# A nanobody on a helical face of a DUF4911 protein

The surface covered by the nanobody was mostly helical and hydrophobic, with charged residues along its rim. It belonged to a DUF4911 domain-containing protein from unclassified Desulfobacteraceae. All structures and binding effects described here were computed, not measured.

Target sequence, possibly a single domain: METIRKYYRAERKDIGFLRFIFEACDGIAVLTTLDPAQGRVVLCIAPGCESEAEMVLQCTNIRMEEITEGETTWR

Starting nanobody: QVQLVESGGGLVQAGGSLRLSCGASGTFDTIGIMGWYRQASGKQRELVASIVLVVRPKYADSVKGRFTISRDNAKNTVYLQMNSLKPEDTAVYYCKASVSRRGEILDYWGQGTQVTVSS

Structure prediction before any mutation:
């Protein structure tokens, strides 16, 4: 089973709450901060939890922009 | 400022059912976690059930299979359906919410509602 990675940009002030929420969700996803200054995060979603993860994000009412993984920017 | 108001408590015979409600009002960006705690006379307050937004409910072992937590996100209201009540469920039940406001995470408690289960 493979995790699914989705990348987002969010305001820096909201990243802490998002992390708090996913830590409380017990097995849906892990949020990792890639660049706190630019608000870049990756959400590593457990197999079969894609719909639950999307529901969580929608219910937070946090403005988020899904972005594309830039592999060359990480190396 | 967030206020949590519980309702639905009361006196019920063993084996009966009650449904608790907790409505949240005030100023907040998002209410992330809502839950129910209880405190019996002379004992410490304990977690009964919690839910993150509308997903992943968690329960104390003593209530699994009998209690169900649910949340109406549009109404900022959490419910606790309590079935097959036992005298040991007698306690004051408190609503708790963890909310975000301006980048901060703050916890709020209700004033509690009494549940009494007679044999």
């Amino acid at each position: 089973m493979e995790t699914i990675r989705k990348y987002y940009r969010a305001e820096r002030k909201d990243i802490g709450f998002l992390r708090f929420i996913f830590e409380a969700c017990d097995g849906i996803a892990v949020l990792t901060t890639l660049d706190p200054a630019q608000g870049r995060v990756v959400l590593c979603i457990a197999p079969g939890c894609e719909s639950e993860a999307e529901m969580v994000l929608q219910c937070t009412n946090i403005r988020m922009e899904e972005i594309t993984e830039g592999e060359t920017t990480w190396r | 400022q967030v206020q949590l108001v519980e309702s639905g408590g009361g006196l019920v015979q063993a084996g009966g059912s009650l449904r608790l409600s907790c409505g949240a009002s005030g100023t907040f960006d998002t209410i992330g976690i809502m839950g129910w705690y209880r405190q019996a006379s002379g004992k410490q307050r304990e977690l009964v059930a919690s839910i993150v937004l509308v997903v992943r409910p968690k329960y104390a072992d003593s209530v699994k299979g009998r209690f169900t937590i649910s949340r109406d996100n549009a109404k900022n209201t959490v419910y606790l359906q309590m079935n097959s009540l036992k005298p040991e469920d007698t306690a004051v039940y408190y609503c708790k919410a963890s909310v975000s406001r301006r980048g901060e995470i703050l916890d709020y408690w209700g004033q509690g509602t009494q549940v009494t289960v007679s044999s």

Numbering is sequential along each chain, not by an antibody scheme. The binder's CDR1 and CDR3 lay over target F17 and F20, while CDR2 reached from target I21 across the C25–I28 loop to the M55–T60 helix. Each mutant was made from, and compared with, the best design so far, called the incumbent. Edits always refer to the binder.

## CDR2 and the neighbouring CDR1

The first mutant was G32P/R56L. Binder G32 grazed target F17 and I21, while R56 lay against target C25 and I28, hydrogen-bonded to the C25 backbone and formed a salt bridge with target E52. The pair was predicted to reduce affinity. No reliable pose emerged, but proline may have strained CDR1.

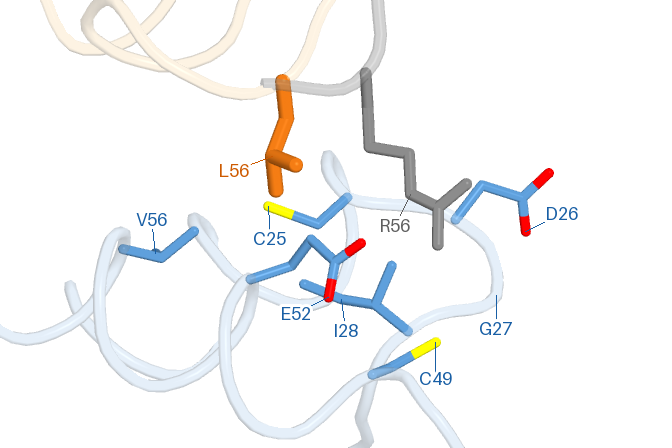
R56L near target C25, I28 and E52, with the old side chain gray, the new one orange and target residues blue. Here and below, any dashes link polar atoms that lie close in one sampled model; some don't hold up in repeat predictions, and the text doesn't count them.

T30S/V52E/L53D altered binder T30, which touched target F17 and T60 and bonded to the T60 backbone; V52, against target I21, A24 and C25; and L53, against target V56 and C59. The modelled complex was far weaker and its arrangement uncertain. Burying carboxylates against nonpolar surface was probably costly.

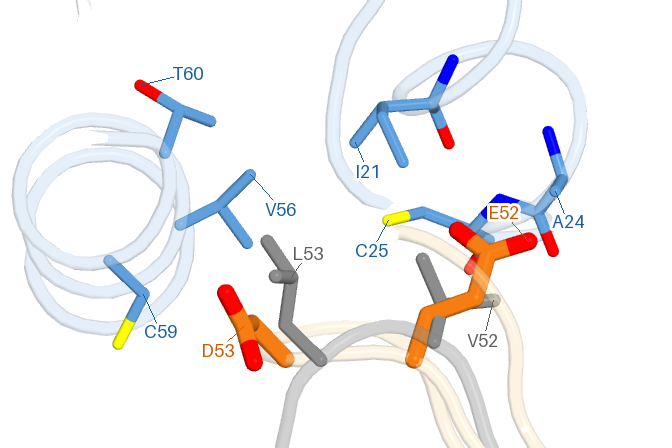
V52E and L53D, laid onto the earlier pose, near target I21, A24, V56 and C59.

In I33V/V54T, the original isoleucine touched target F20 and A24, and the valine target M55. With these edits, binding was expected to strengthen, and the mutant became the incumbent. Binder V33 kept F20, while T54 only brushed target C59. Binder L53 exchanged target V56 for I21 and T60, and T30 lost target T60, so the benefit may have come from the loops reseating.

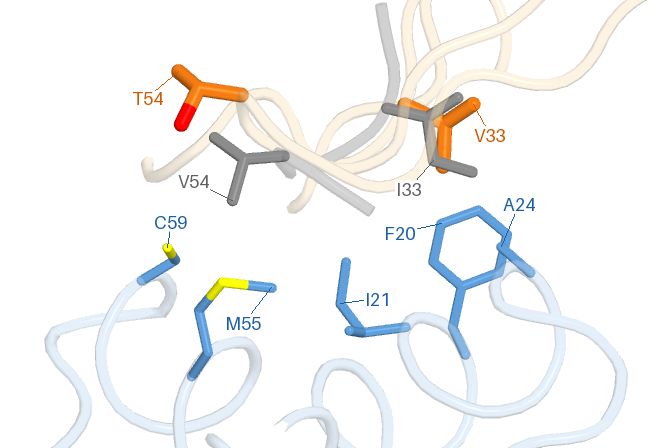
I33V and V54T near target F20, A24, M55 and C59.

T30Y/R56M replaced a threonine now touching only target F17, and an arginine bonded to the target's C25 and D26 backbone and paired with its E52. Predicted binding improved, and both edits were carried forward. Binder Y30 added a hydrogen bond to target D14 and contact with I62. Binder M56 lay against target C25, I28 and V56, suggesting that nonpolar packing could replace the arginine's polar bonds.

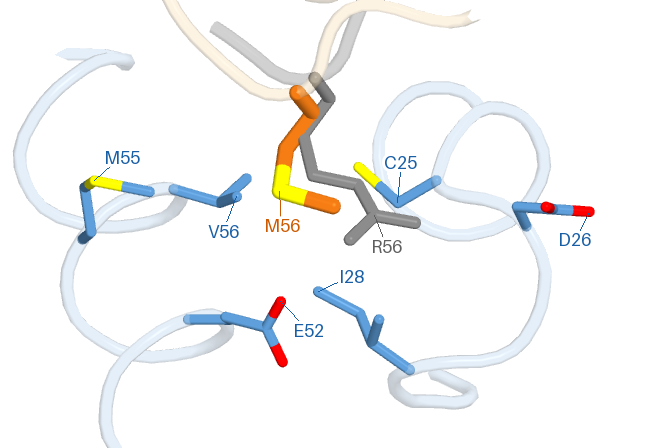
R56M among target C25, I28, E52 and V56.

M56L/K58E changed that methionine and the lysine resting against target D26. In the modelled complex, this combination lowered affinity. Binder L56 kept target C25 and I28 but traded V56 for M55. Binder E58 sat close to the like charge of D26, making repulsion a likely contributor.

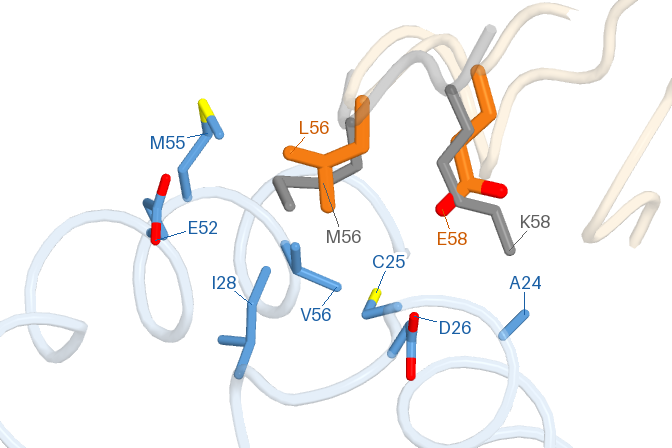
M56L and K58E near target C25, D26 and I28.

V52W/L53F/M56Y put aromatic rings at CDR2 positions that together covered target I21, A24, C25, I28, V56, C59 and T60. The predicted complex was much weaker. It had no dependable geometry, perhaps because the rings overfilled a close-fitting surface.

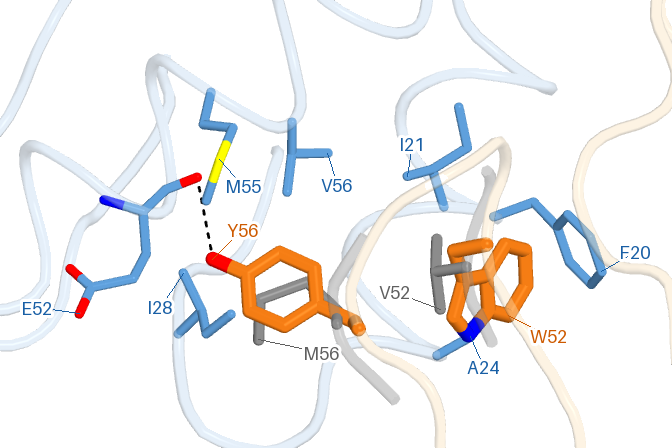
M56Y and V52W near target I21, A24, I28 and V56.

G32L/T54S involved lightly engaged residues, the glycine skimming target F17 and I21 and the threonine target C59. Binding was expected to weaken greatly. The binder could not be placed with confidence; as with proline earlier, the loop may have needed glycine's small size or flexibility.

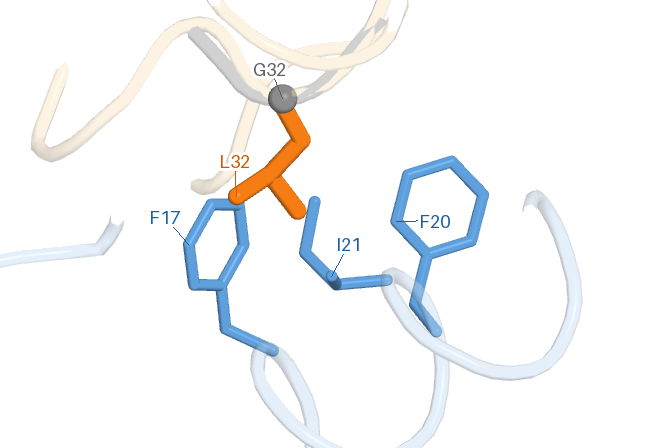
G32L, laid onto the earlier pose, beside target F17, F20 and I21.

## Position 30 and the edges of the site

Y30M/L53T/S98D changed the tyrosine at target D14, F17 and I62, the leucine at target I21, C59 and T60, and the CDR3 serine at target F20. It severely impaired predicted binding. Binder M30 lacked the D14 bond, T53 retained only C59, and D98 placed a charge against F20. Any of these could have contributed.

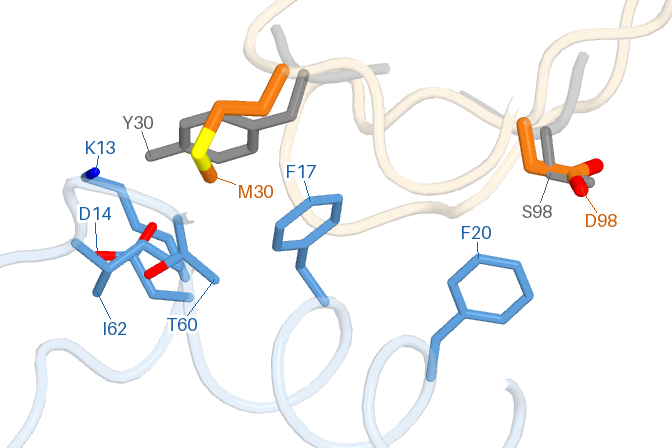
Y30M and S98D near target D14, F17, F20 and I62.

Y30L/K58W replaced the same tyrosine and the lysine beside target D26. Computed affinity fell sharply. Binder L30 still touched target F17 and I62, but W58 found no lasting partner. Losing polar partners for both target aspartates, D14 and D26, was a plausible cause.

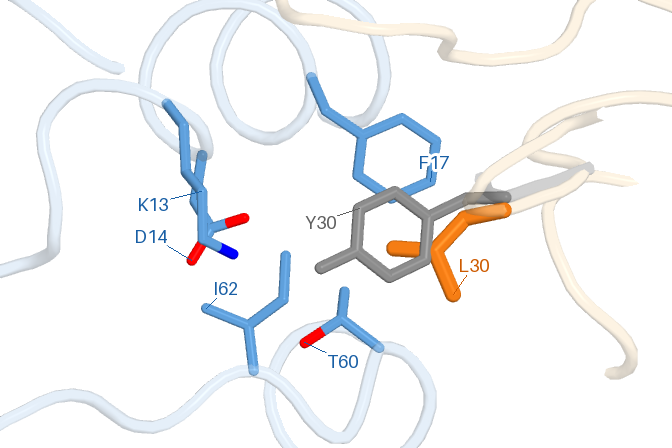
Y30L near target D14, F17 and I62.

Y30N/T54I/V55Y again replaced the tyrosine, along with the threonine grazing target C59 and the valine against target M55 and C59. The complex was predicted to be weaker. Binder N30 reached only target F17, probably being too short for I62, and I54 remained marginal. Binder Y55 touched target M55 and V56, while binder M56 lost the latter.

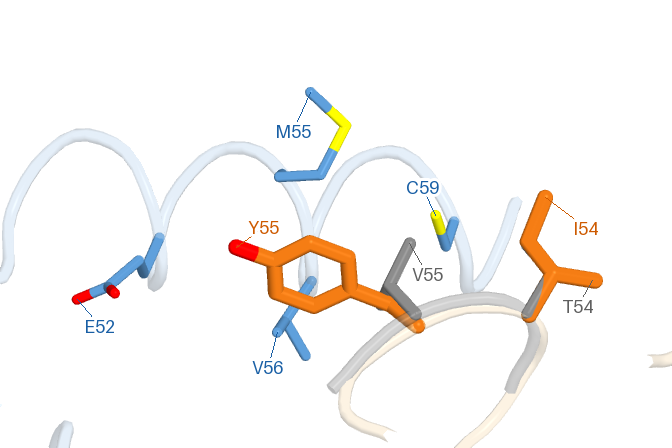
V55Y and T54I near target M55, V56 and C59.

## CDR3 and the surface around target F17 and F20

In Y30D/I31E/S100Q, all the original residues met target F17, the isoleucine only faintly and the tyrosine alongside D14 and I62. Binding was expected to weaken. Binder Q100 gained a hydrogen bond to target D14, but D30 lost I62 and brought a like charge near D14, which may have outweighed it. Binder E31 stayed peripheral.

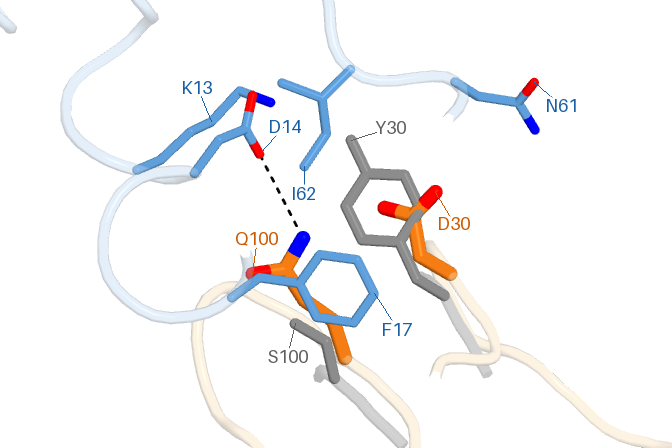
Y30D and S100Q near target K13, D14 and F17.

S100Y/I105L altered a serine against target F17 and an isoleucine spanning target F17 and F20. It impaired modelled binding. Binder Y100 added target G16 and a bond to the F17 backbone, whereas L105 retained only F20. Isoleucine's branching may have been better suited to bridging the rings.

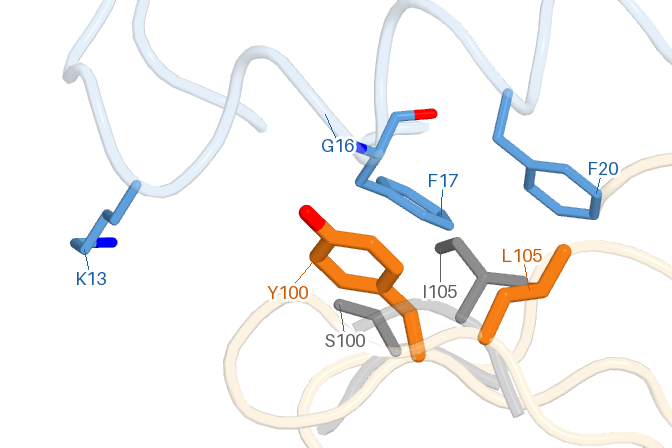
S100Y and I105L near target G16, F17 and F20.

V33H/V52E exchanged the valines lying against target F20 and against target I21, A24 and C25, respectively. The predicted loss of affinity was large. No trustworthy pose resulted, as in the earlier V52E mutant, consistent with polar groups being ill-suited to this nonpolar patch.

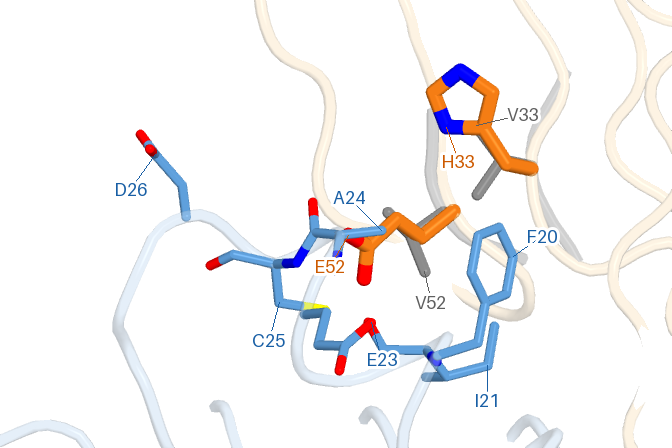
V52E and V33H, laid onto the earlier pose, near target F20, I21 and A24.

Y30F/K58M removed the hydroxyl from the tyrosine bonded to target D14, and the charge from the lysine beside target D26. The computed complex was far weaker. Its pose was unresolved, although the loss of both polar groups echoed Y30L/K58W.

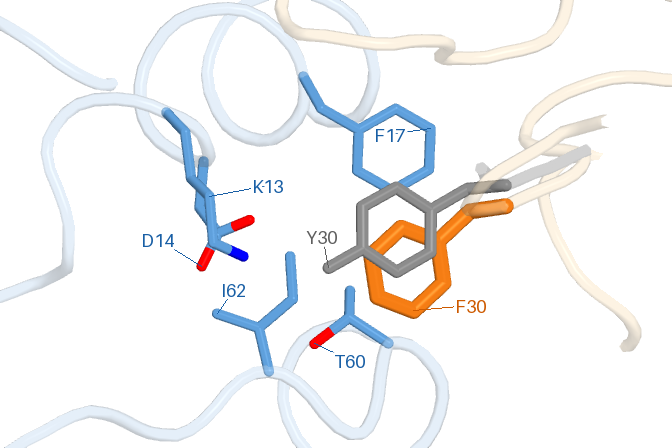
Y30F near target D14, F17 and I62.

Y30F/S100K combined that tyrosine edit with replacement of the serine against target F17. Binding was expected to weaken markedly. Binder F30 touched target F17 and T60 but lost D14 and I62. Binder K100 formed a salt bridge with target D14 yet approached target K13, whose repulsion may have offset it.

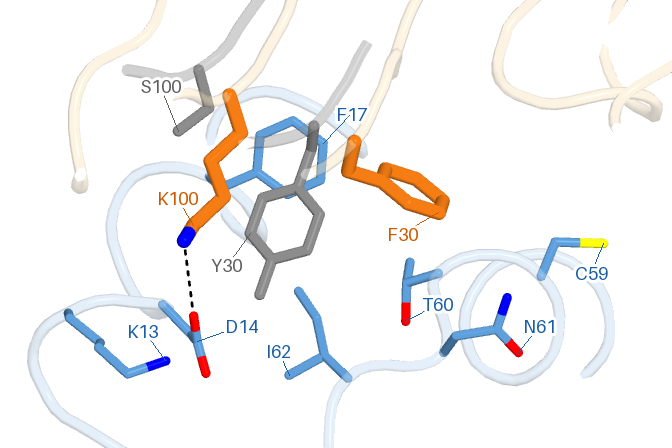
Y30F and S100K near target K13, D14, F17 and T60.

Y30R/R101L/R102N replaced the tyrosine at target D14, F17 and I62, and CDR3 arginines without persistent target contacts. Predicted binding improved, making this the incumbent. Binder R30 kept F17 and I62 and bonded to the target's T60 backbone instead of D14, so a long hydrogen-bond donor seemed to suit the position. Binder L53 gained target F17, and M56 lost target C25. Binder L101 and N102 stayed unengaged, so contacts could not explain any part they played.

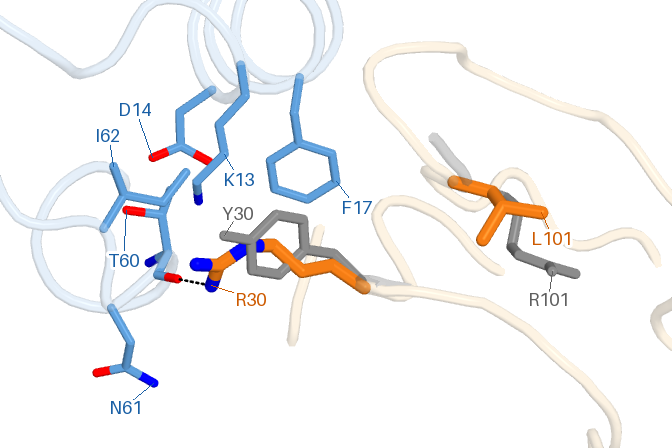
Y30R and R101L with target D14, F17, T60 and I62.

V33W/K58T/I105W changed the valine at target F20, the lysine salt-bridged to target D26, and the isoleucine across target F17 and F20. Modelled affinity dropped steeply, and the incumbent stood. No convincing pose was found; the tryptophans may have crowded F20 while threonine forfeited the salt bridge.

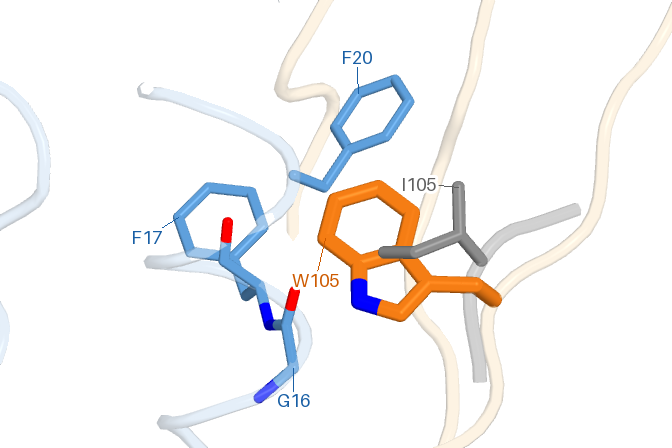
I105W beside target G16, F17 and F20.

## The interface as a whole

The best design carried T30R/I33V/V54T/R56M/R101L/R102N. It was predicted to bind far better than the starting nanobody, with a confidently modelled interface.

Final sequence: QVQLVESGGGLVQAGGSLRLSCGASGTFDRIGVMGWYRQASGKQRELVASIVLTVMPKYADSVKGRFTISRDNAKNTVYLQMNSLKPEDTAVYYCKASVSLNGEILDYWGQGTQVTVSS

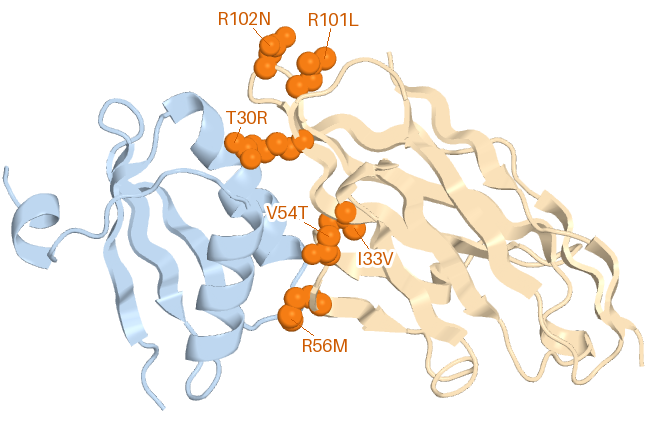
The final complex, with the target pale blue, the binder pale orange and side chains that differ from the start as orange spheres.

No edit was tested alone, so individual preferences remained inferences. The predictions favored a modestly sized aliphatic core: binder V33 and I105 at target F20, V52 at target I21, A24 and C25, L53 between the helices, V55 at target M55 and C59, and M56 at target I28 and V56. They also favored glycine at binder position 32 and small serines at 98 and 100, beside the target's phenylalanines.

At the rim, the models preferred binder K58 opposite target D26, and arginine or tyrosine at position 30, long enough to span target F17 and I62 while donating a hydrogen bond. They disfavored charged or bulky aromatic residues in the core, acids facing target D14 or D26, and every combination that gave up binder K58.